Editing a minibinder against a thioesterase domain

The target is a thioesterase domain-containing protein from Lactobacillaceae: MNLLENLGIEIQSVSPSSTIVSLPVSAKLLQPFGIVHGGINAVLAETAASLGANAALAANQVAVGVDINTHHLAPSTAGCLIATATPLHIGQRMQTWQVRITNQNRLVSTSTVTLIAQNKPHPEPTGEN

The starting binder has 63 residues: DDDFIRIVIDVLRKGGGGRERVFRVPMEFPKDHNAEAVAYAVAAYLAKRYPAKDYLIVIRPVN

Co-folded model of the target and the binder:
């Protein structure tokens, strides 16, 4: 079971212009004061940005995260976290995405995610035959 | 619009009186882009959340 499966992240839509993921708040996400751990905002933001970035790439490429900056603007305690990723820049080598996270219709986090395009690995051309 | 491929991934519940759609992921990709790889990755993720014993996952194009 990977991190996304264990957290319960739901993929709502994927496109190079907007990608939406969501996460229902559950007890395992909470810190001792009953608020969602701030790191969840970063995980959710990177997930949304990575899906959108990969959707914007050629079939022979993948997007690899390089940097994420996350601001925690308000606490989340219940309901659902909704992350909406939109591109700020889609270049040949580098993409920058903004991710806004809302909880109960309030903005609780903003992130900027930078990703680079990498070519997919090639099989070894020699060896067997 | 002609430069984009639109796909949906539907999660259908098995059993009962028929197949009920319980979840849908709409997707949009520029033509000749990473549509297959991204769609299969999302479908694989859904298959772990919606086990094949109880659910059918369908990837199909949409006009």
């Amino acid at each position: 079971m990977n991190l996304l499966e264990n957290l319960g992240i739901e993929i709502q839509s994927v496109s190079p212009s907007s990608t939406i993921v969501s996460l229902p708040v559950s007890a395992k996400l909470l810190q001792p004061f009953g608020i969602v751990h701030g790191g969840i905002n970063a995980v959710l933001a990177e997930t949304a940005a990575s899906l959108g970035a990969n959707a914007a790439l050629a079939a022979n490429q993948v997007a690899v995260g390089v940097d994420i900056n996350t601001h925690h603007l308000a606490p989340s305690t219940a309901g659902c976290l909704i992350a909406t990723a939109t591109p700020l820049h889609i270049g040949q080598r580098m993409q920058t995405w903004q991710v806004r996270i809302t909880n109960q219709n309030r903005l609780v986090s903003t992130s900027t995610v930078t990703l680079i395009a990498q070519n997919k690995p090639h099989p070894e051309p020699t060896g067997e035959n | 619009d002609d430069d984009f491929i639109r796909i949906v991934i539907d999660v259908l519940r098995k059993g009962g009186g028929g197949r009920e759609r319980v979840f849908r992921v709409p997707m949009e990709f520029p033509k000749d882009h990473n549509a297959e790889a991204v769609a299969y990755a999302v479908a694989a993720y859904l298959a772990k959340r919606y086990p094949a014993k109880d659910y059918l996952i369908v990837i199909r194009p949409v006009n």

The site on the target includes a strand from Glu10 to Ser15, helical residues Leu4 and Glu5, and a helix and loop spanning Asn54 to Ala59. The binder meets it with its second strand, the following loop and its helix. All structures and binding effects here are computed rather than measured. Each step edits the best design so far, called the parent.

Step 1 is F23H. The binder's Phe23, on its second strand, packs against target Ile11 and Gln12. Does the variant gain or lose affinity?

Prediction: It gains affinity and becomes the parent. His23 hydrogen bonds to the backbone of target Ile11, and binder Tyr50 forms a hydrogen bond with target Glu10. A polar ring probably suits the exposed backbone of a strand better than a purely hydrophobic one.

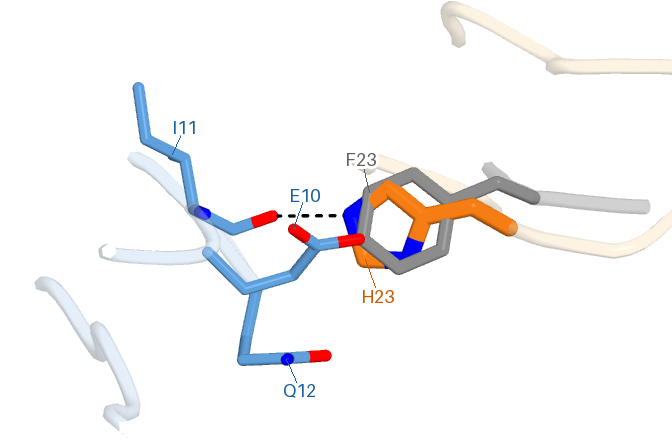
F23H beside target Glu10, Ile11 and Gln12, with the old side chain gray, the new one orange and target residues blue. The close-ups each come from a single predicted structure, whose polar contacts are dashed; the text goes by what most predictions agree on, which may be fewer bonds.

Step 2 is P26L/F29H/Y50E. Binder Pro26 rests on target Ser13 and pairs with the Val14 backbone, Phe29 packs on target Ala55, and Tyr50 bonds to target Glu10. What consequence do these edits have for binding?

Prediction: Binding becomes much weaker, with no reliable docked arrangement. Glu50 may repel target Glu10, and His29 offers target Ala55 a less hydrophobic partner, but the effects cannot be separated.

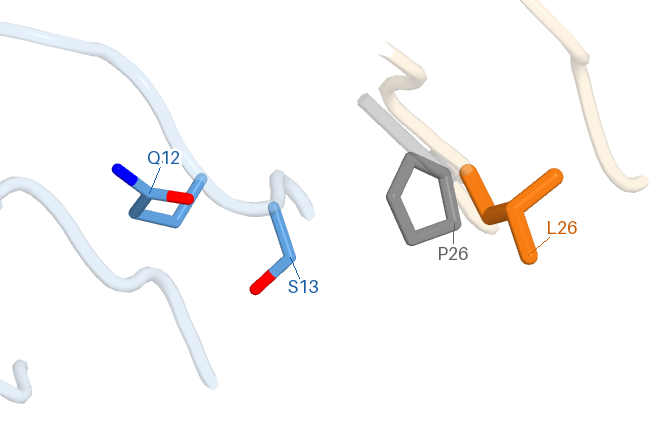
P26L near target Gln12 and Ser13, with the variant overlaid on the parent's pose.

Step 3 is V25I. The binder's Val25 sits on the second strand against target Ile11. Is binding preserved?

Prediction: No, it is reduced, and the parent stays. Ile25 still touches target Ile11, but binder Tyr50 loses its bond to target Glu10. The extra carbon may nudge apart a snug fit.

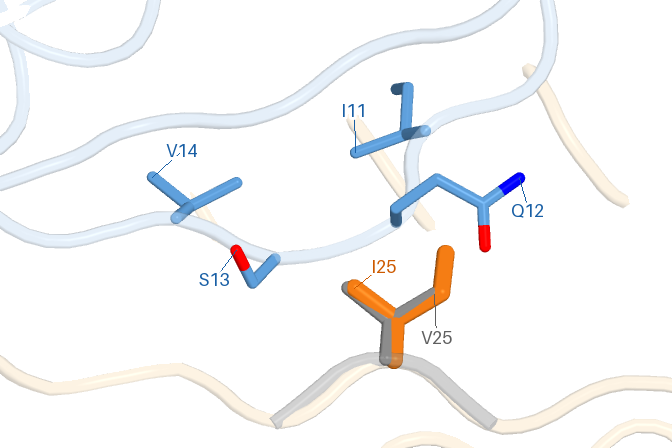
V25I alongside target Ile11, Gln12, Ser13 and Val14.

Step 4 is E28D/R49K. Binder Glu28 pairs with target Val14 through the backbone, while Arg49, on the helix, touches target Gly8 and forms a salt bridge with Glu10. Does affinity rise or fall?

Prediction: It falls, so neither edit is kept. Asp28 retains the pairing, Lys49 retains the salt bridge and bonds to the backbone of target Gly8 and Ile9, and binder His33 picks up target Ala56. These contacts do not explain the loss.

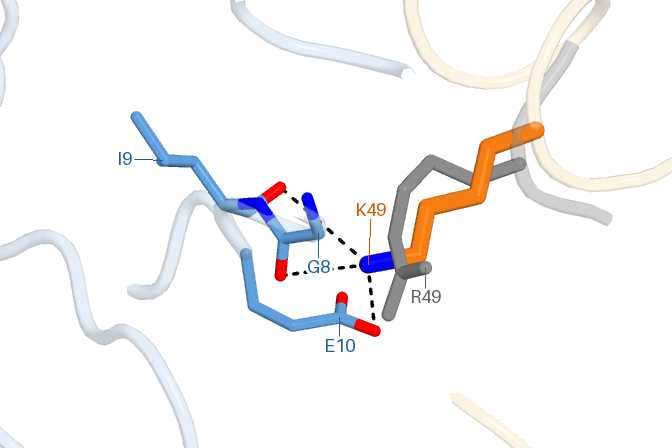
R49K facing target Gly8, Ile9 and Glu10.

Step 5 is D32G/H33K. In the binder's loop, Asp32 grazes target Ala58 and His33 lies against target Leu57. What happens to binding?

Prediction: It becomes stronger, and both edits enter the parent. Gly32 has no lasting target contact, while Lys33 still packs on target Leu57. Glycine may let the loop turn more easily, or lysine's flexible carbon chain may fit better, but neither edit is tested alone.

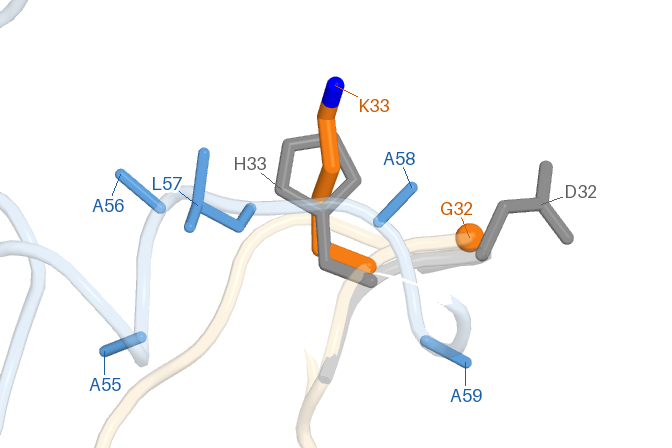
D32G and H33K near target Ala55 through Ala59.

Step 6 is G16S/P26E/K48S. Binder Gly16 has no stable target contact, Pro26 meets target Ser13 and Val14, and Lys48, on the helix, forms a salt bridge with target Glu5. Does binding hold up?

Prediction: Yes, it is essentially preserved, and the parent is unchanged. Ser16 stays out of contact and Ser48 only brushes target Glu5. Glu26, which has the backbone NH that proline lacks, pairs with target Gln12 as well as Val14. Binder Arg49 gains a bond to the target Ile9 backbone, while Lys33 leaves target Leu57. Gains and losses may cancel.

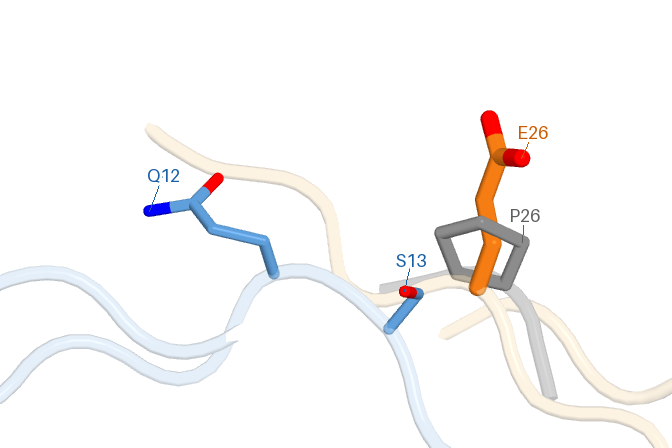
P26E next to target Gln12 and Ser13.

Step 7 is K33Y. The binder's Lys33 packs against target Leu57 in the loop. Does the variant lose or gain affinity?

Prediction: It loses a great deal and is dropped. Tyr33 touches both Ala56 and Leu57 of the target, and binder Arg49 bonds to the target Gly8 backbone, so the contacts alone do not account for the decline. A large, rigid ring may be hard for this loop to accommodate.

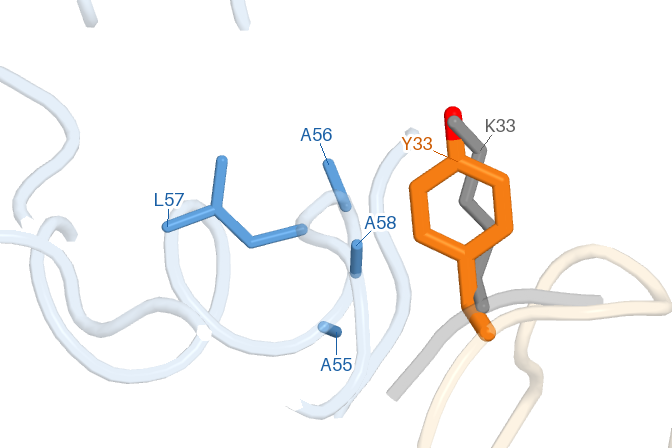
K33Y beside target Ala55, Ala56, Leu57 and Ala58.

Step 8 is V25E/V38E/R49Y. Binder Val25 touches target Ile11, Val38 on the helix touches target Asn54, and Arg49 bridges to target Glu10. How does binding respond?

Prediction: It weakens sharply, no dependable pose emerges, and the parent stands. Charging two packed valines is probably costly, and tyrosine cannot form a salt bridge, though any of these edits could dominate.

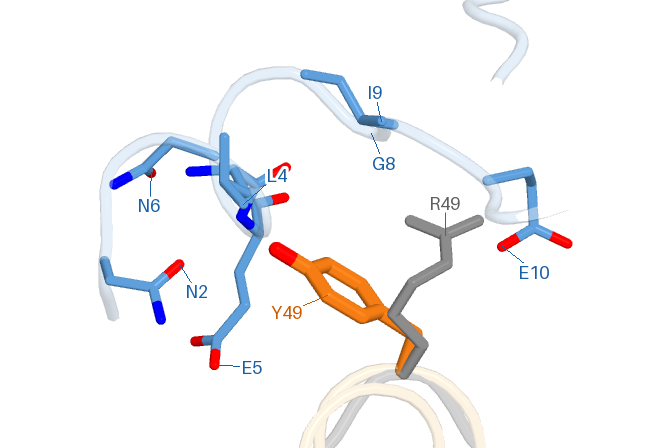
R49Y among target Asn2, Leu4, Glu5, Asn6, Gly8, Ile9 and Glu10, with the variant overlaid on the parent's pose.

Step 9 is V25W/P26Y/E28F. These binder strand residues meet target Ile11, Ser13 and Val14, respectively. Is binding maintained?

Prediction: No, it is greatly reduced, and the variant cannot be placed with confidence. The edits are discarded. Three aromatic side chains may crowd the paired strands, particularly at position 25, where even isoleucine is unfavorable.

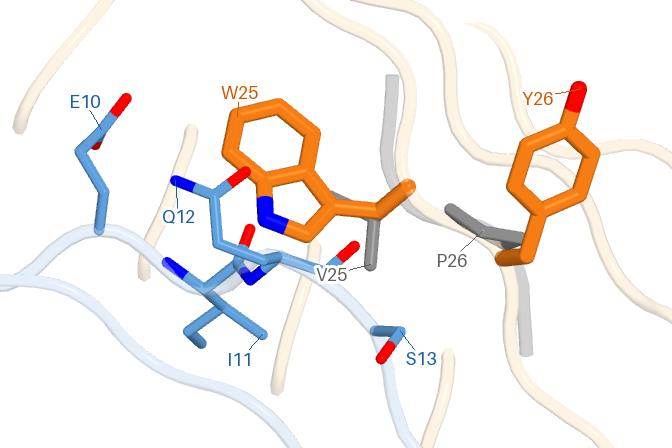
V25W and P26Y near target Glu10 through Ser13, with the variant overlaid on the parent's pose.

Step 10 is P26E/K48S. Binder Pro26 lies against target Ser13 and Val14, and Lys48 pairs its charge with target Glu5. Is affinity gained or lost?

Prediction: Neither, so the parent remains. Glu26 again adds backbone pairing with target Gln12, and Ser48 hydrogen bonds to target Glu5. Binder Arg49 bonds to the target Ile9 backbone but loses its packing on Glu10. The salt bridge at position 48 appears replaceable.

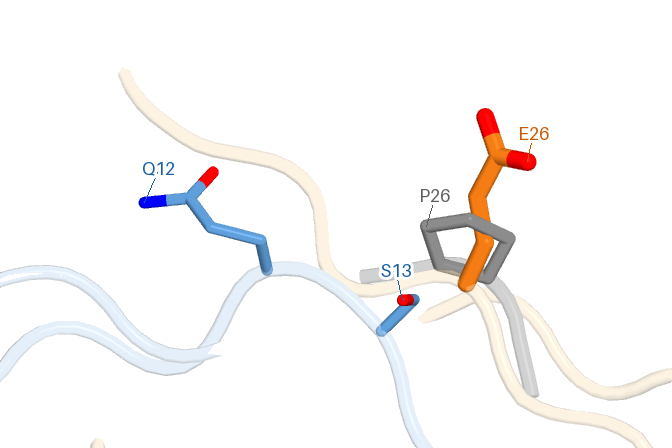
P26E with target Gln12 and Ser13.

Step 11 is V25A/K48A. Binder Val25 packs on target Ile11, and Lys48 reaches target Glu5. What does this do to binding?

Prediction: Binding becomes far weaker, and the edits are set aside. Ala25 only skims target Ile11 and Gln12, while Ala48 touches target Glu5 without a polar bond. Since serine is tolerated at 48, lost packing at 25 is the likelier cause, although this is not isolated.

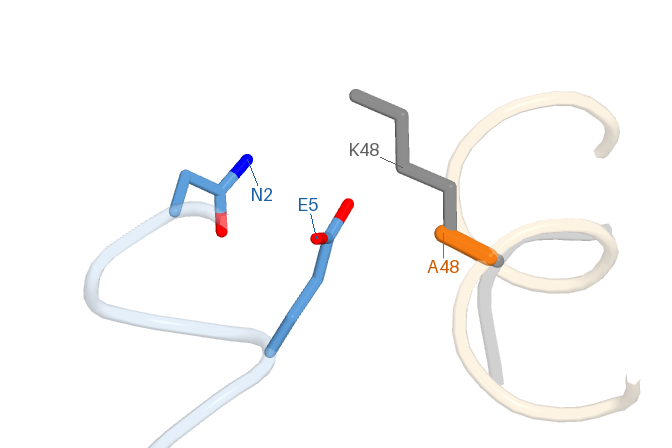
K48A near target Asn2 and Glu5.

Step 12 is P26E alone. The binder's Pro26 contacts target Ser13 and the backbone of Val14. Is binding preserved?

Prediction: Yes, at about the same level, and the parent keeps proline. Glu26 pairs with target Gln12 and Val14 but no longer packs on Ser13. The added hydrogen bonding may simply offset the loss of proline's packing and rigidity.

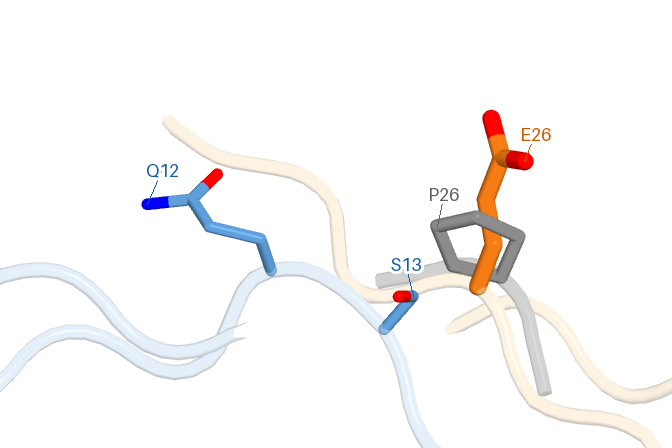
P26E opposite target Gln12 and Ser13.

Step 13 is P26W/R49S. Binder Pro26 sits by target Ser13 and Val14, and Arg49 packs on target Gly8 and Glu10, forming a salt bridge with the latter. Does affinity go up or down?

Prediction: It goes far down, and the parent is retained. Trp26 makes the same backbone pairing as Glu26, whereas Ser49 has no persistent target contact. Losing arginine's reach and charge is a plausible cause, though tryptophan's bulk may contribute.

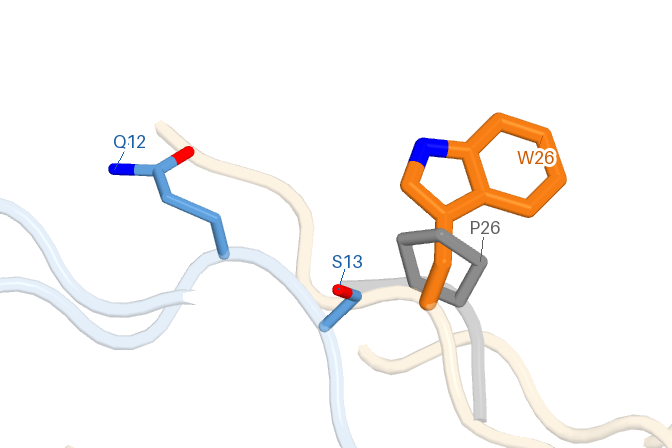
P26W beside target Gln12 and Ser13.

Step 14 is A37G/K48S. On the binder's helix, Ala37 lightly touches target Lys120, and Lys48 forms its salt bridge with target Glu5. What is the consequence for binding?

Prediction: Binding becomes stronger, making this the new parent. Gly37 has no regular target contact, Ser48 packs and hydrogen bonds with target Glu5, and binder Arg49 bonds to the target Gly8 backbone. K48S brings no gain in its earlier combinations, which hints at a role for Gly37, but that edit is never tested alone.

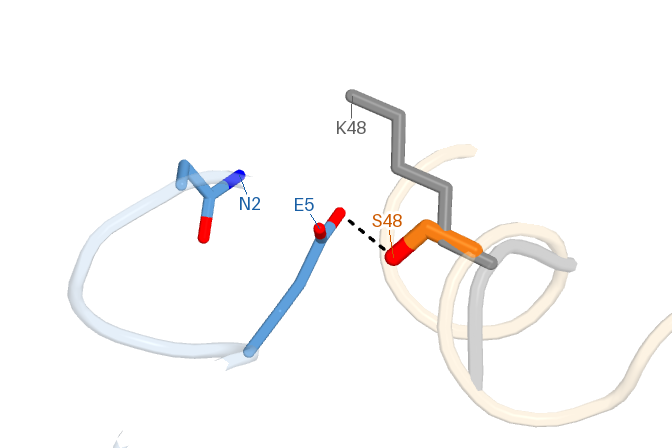
K48S facing target Asn2 and Glu5.

Step 15 is G16S/P26E. Binder Gly16 makes no lasting contact with the target, and Pro26 still meets target Ser13 and Val14. Does binding survive?

Prediction: Yes, essentially unchanged, and neither edit is adopted. Ser16 does not engage the target, Glu26 adds its pairing with target Gln12, and binder Ser48 loses its packing on target Glu5. Position 16 seems indifferent to this small change.

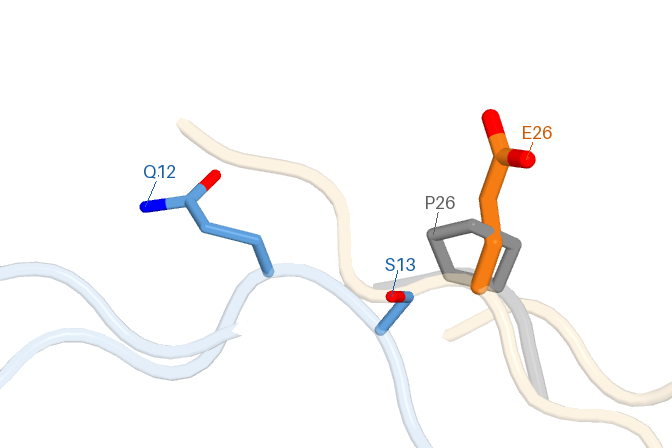
P26E near target Gln12 and Ser13.

Step 16 is P26E alone, now in the parent carrying Gly37 and Ser48. Binder Pro26 has the same target partners, Ser13 and Val14. Does this variant gain or lose affinity?

Prediction: Neither, and proline stays. Glu26 once more pairs with the backbone of target Gln12 and Val14, so the apparently even trade holds in both backgrounds.

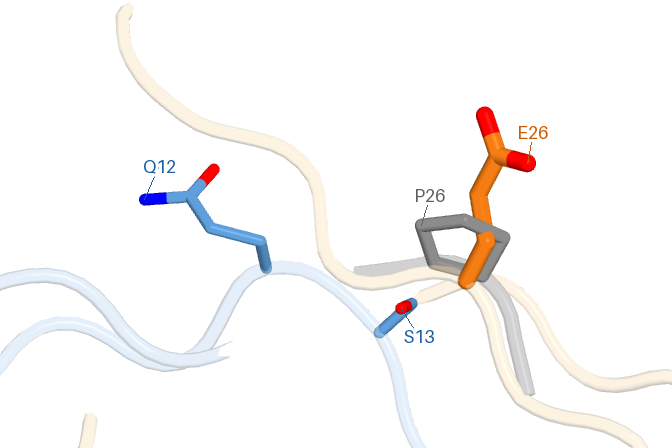
P26E alongside target Gln12 and Ser13.

Step 17 is V25A/N34D. Binder Val25 packs on target Ile11, while Asn34, in the loop, pairs with the backbone of target Leu57 and touches Ala59. What follows for binding?

Prediction: It becomes much weaker, with no trustworthy pose, and the parent is kept. Ala25 probably leaves a gap beside target Ile11, consistent with step 11. A negative charge against the target's nonpolar loop may add to the cost.

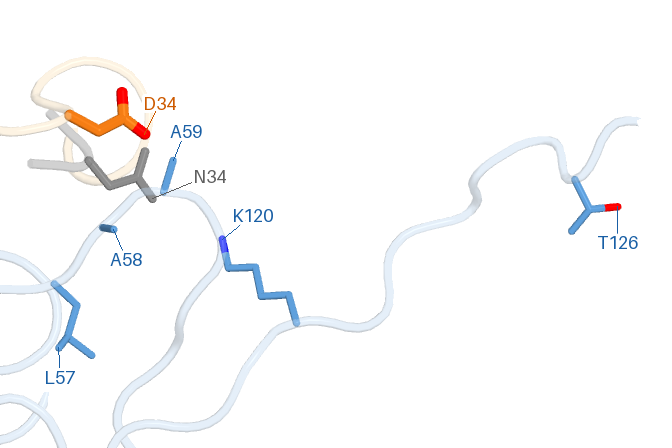
N34D near target Leu57, Ala58, Ala59, Lys120 and Thr126.

Step 18 is F4Y/K53D/P61Q. Binder Phe4 is on the first strand, Lys53 in a loop and Pro61 on the third strand, and none has a stable target contact. Is binding preserved?

Prediction: It is preserved and improved, and all three edits are kept. The new residues do not engage the target either, so contacts do not explain the gain. An indirect effect on the binder's fold or charge is possible.

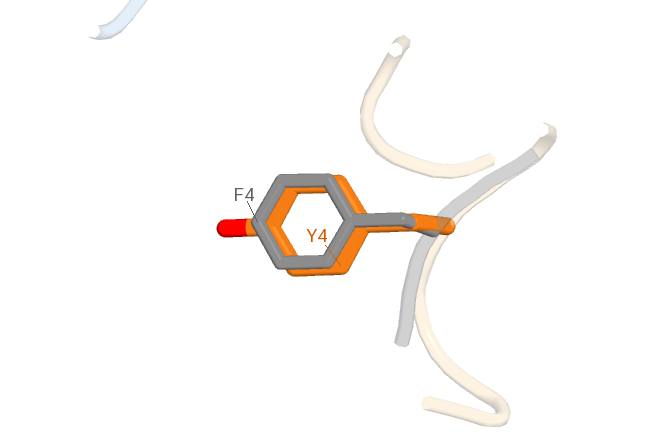
F4Y, with no target residue near enough to be drawn.

This variant is the best design overall. It carries F4Y/F23H/D32G/H33K/A37G/K48S/K53D/P61Q, has a confidently modelled interface, and is predicted to bind far better than the starting binder.

Its sequence is: DDDYIRIVIDVLRKGGGGRERVHRVPMEFPKGKNAEGVAYAVAAYLASRYPADDYLIVIRQVN

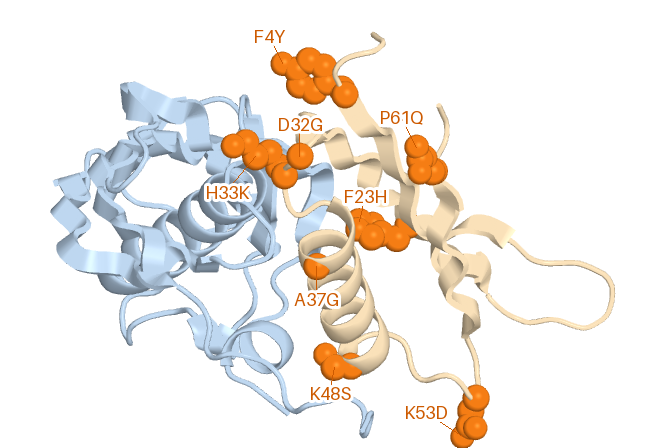
The final complex, with the target pale blue, the binder pale orange and side chains that differ from the start as orange spheres.

Against this target, the predictions favor a binder strand that pairs with the backbone of target Val14 through positions 26 and 28, with histidine at 23 bonding to the target Ile11 backbone. Proline and glutamate serve equally at 26. Valine is preferred at 25, where isoleucine is predicted to weaken binding and every combination with a smaller, charged or aromatic replacement fares much worse.

On the helix, the predictions favor keeping Arg49 opposite target Glu10, while serine suffices at 48 opposite target Glu5. In the loop, they favor the flexible Gly32 and Lys33 pair, with Asn34 retained against target Leu57 to Ala59. Binder Met27, Pro30, Val42 and Tyr45 also contact the target but are never varied, and Phe29 and Val38 change only in combinations predicted to bind poorly. The models argue against tyrosine at 33, against adding charge at packed valines, and against assuming that extra contacts mean tighter binding.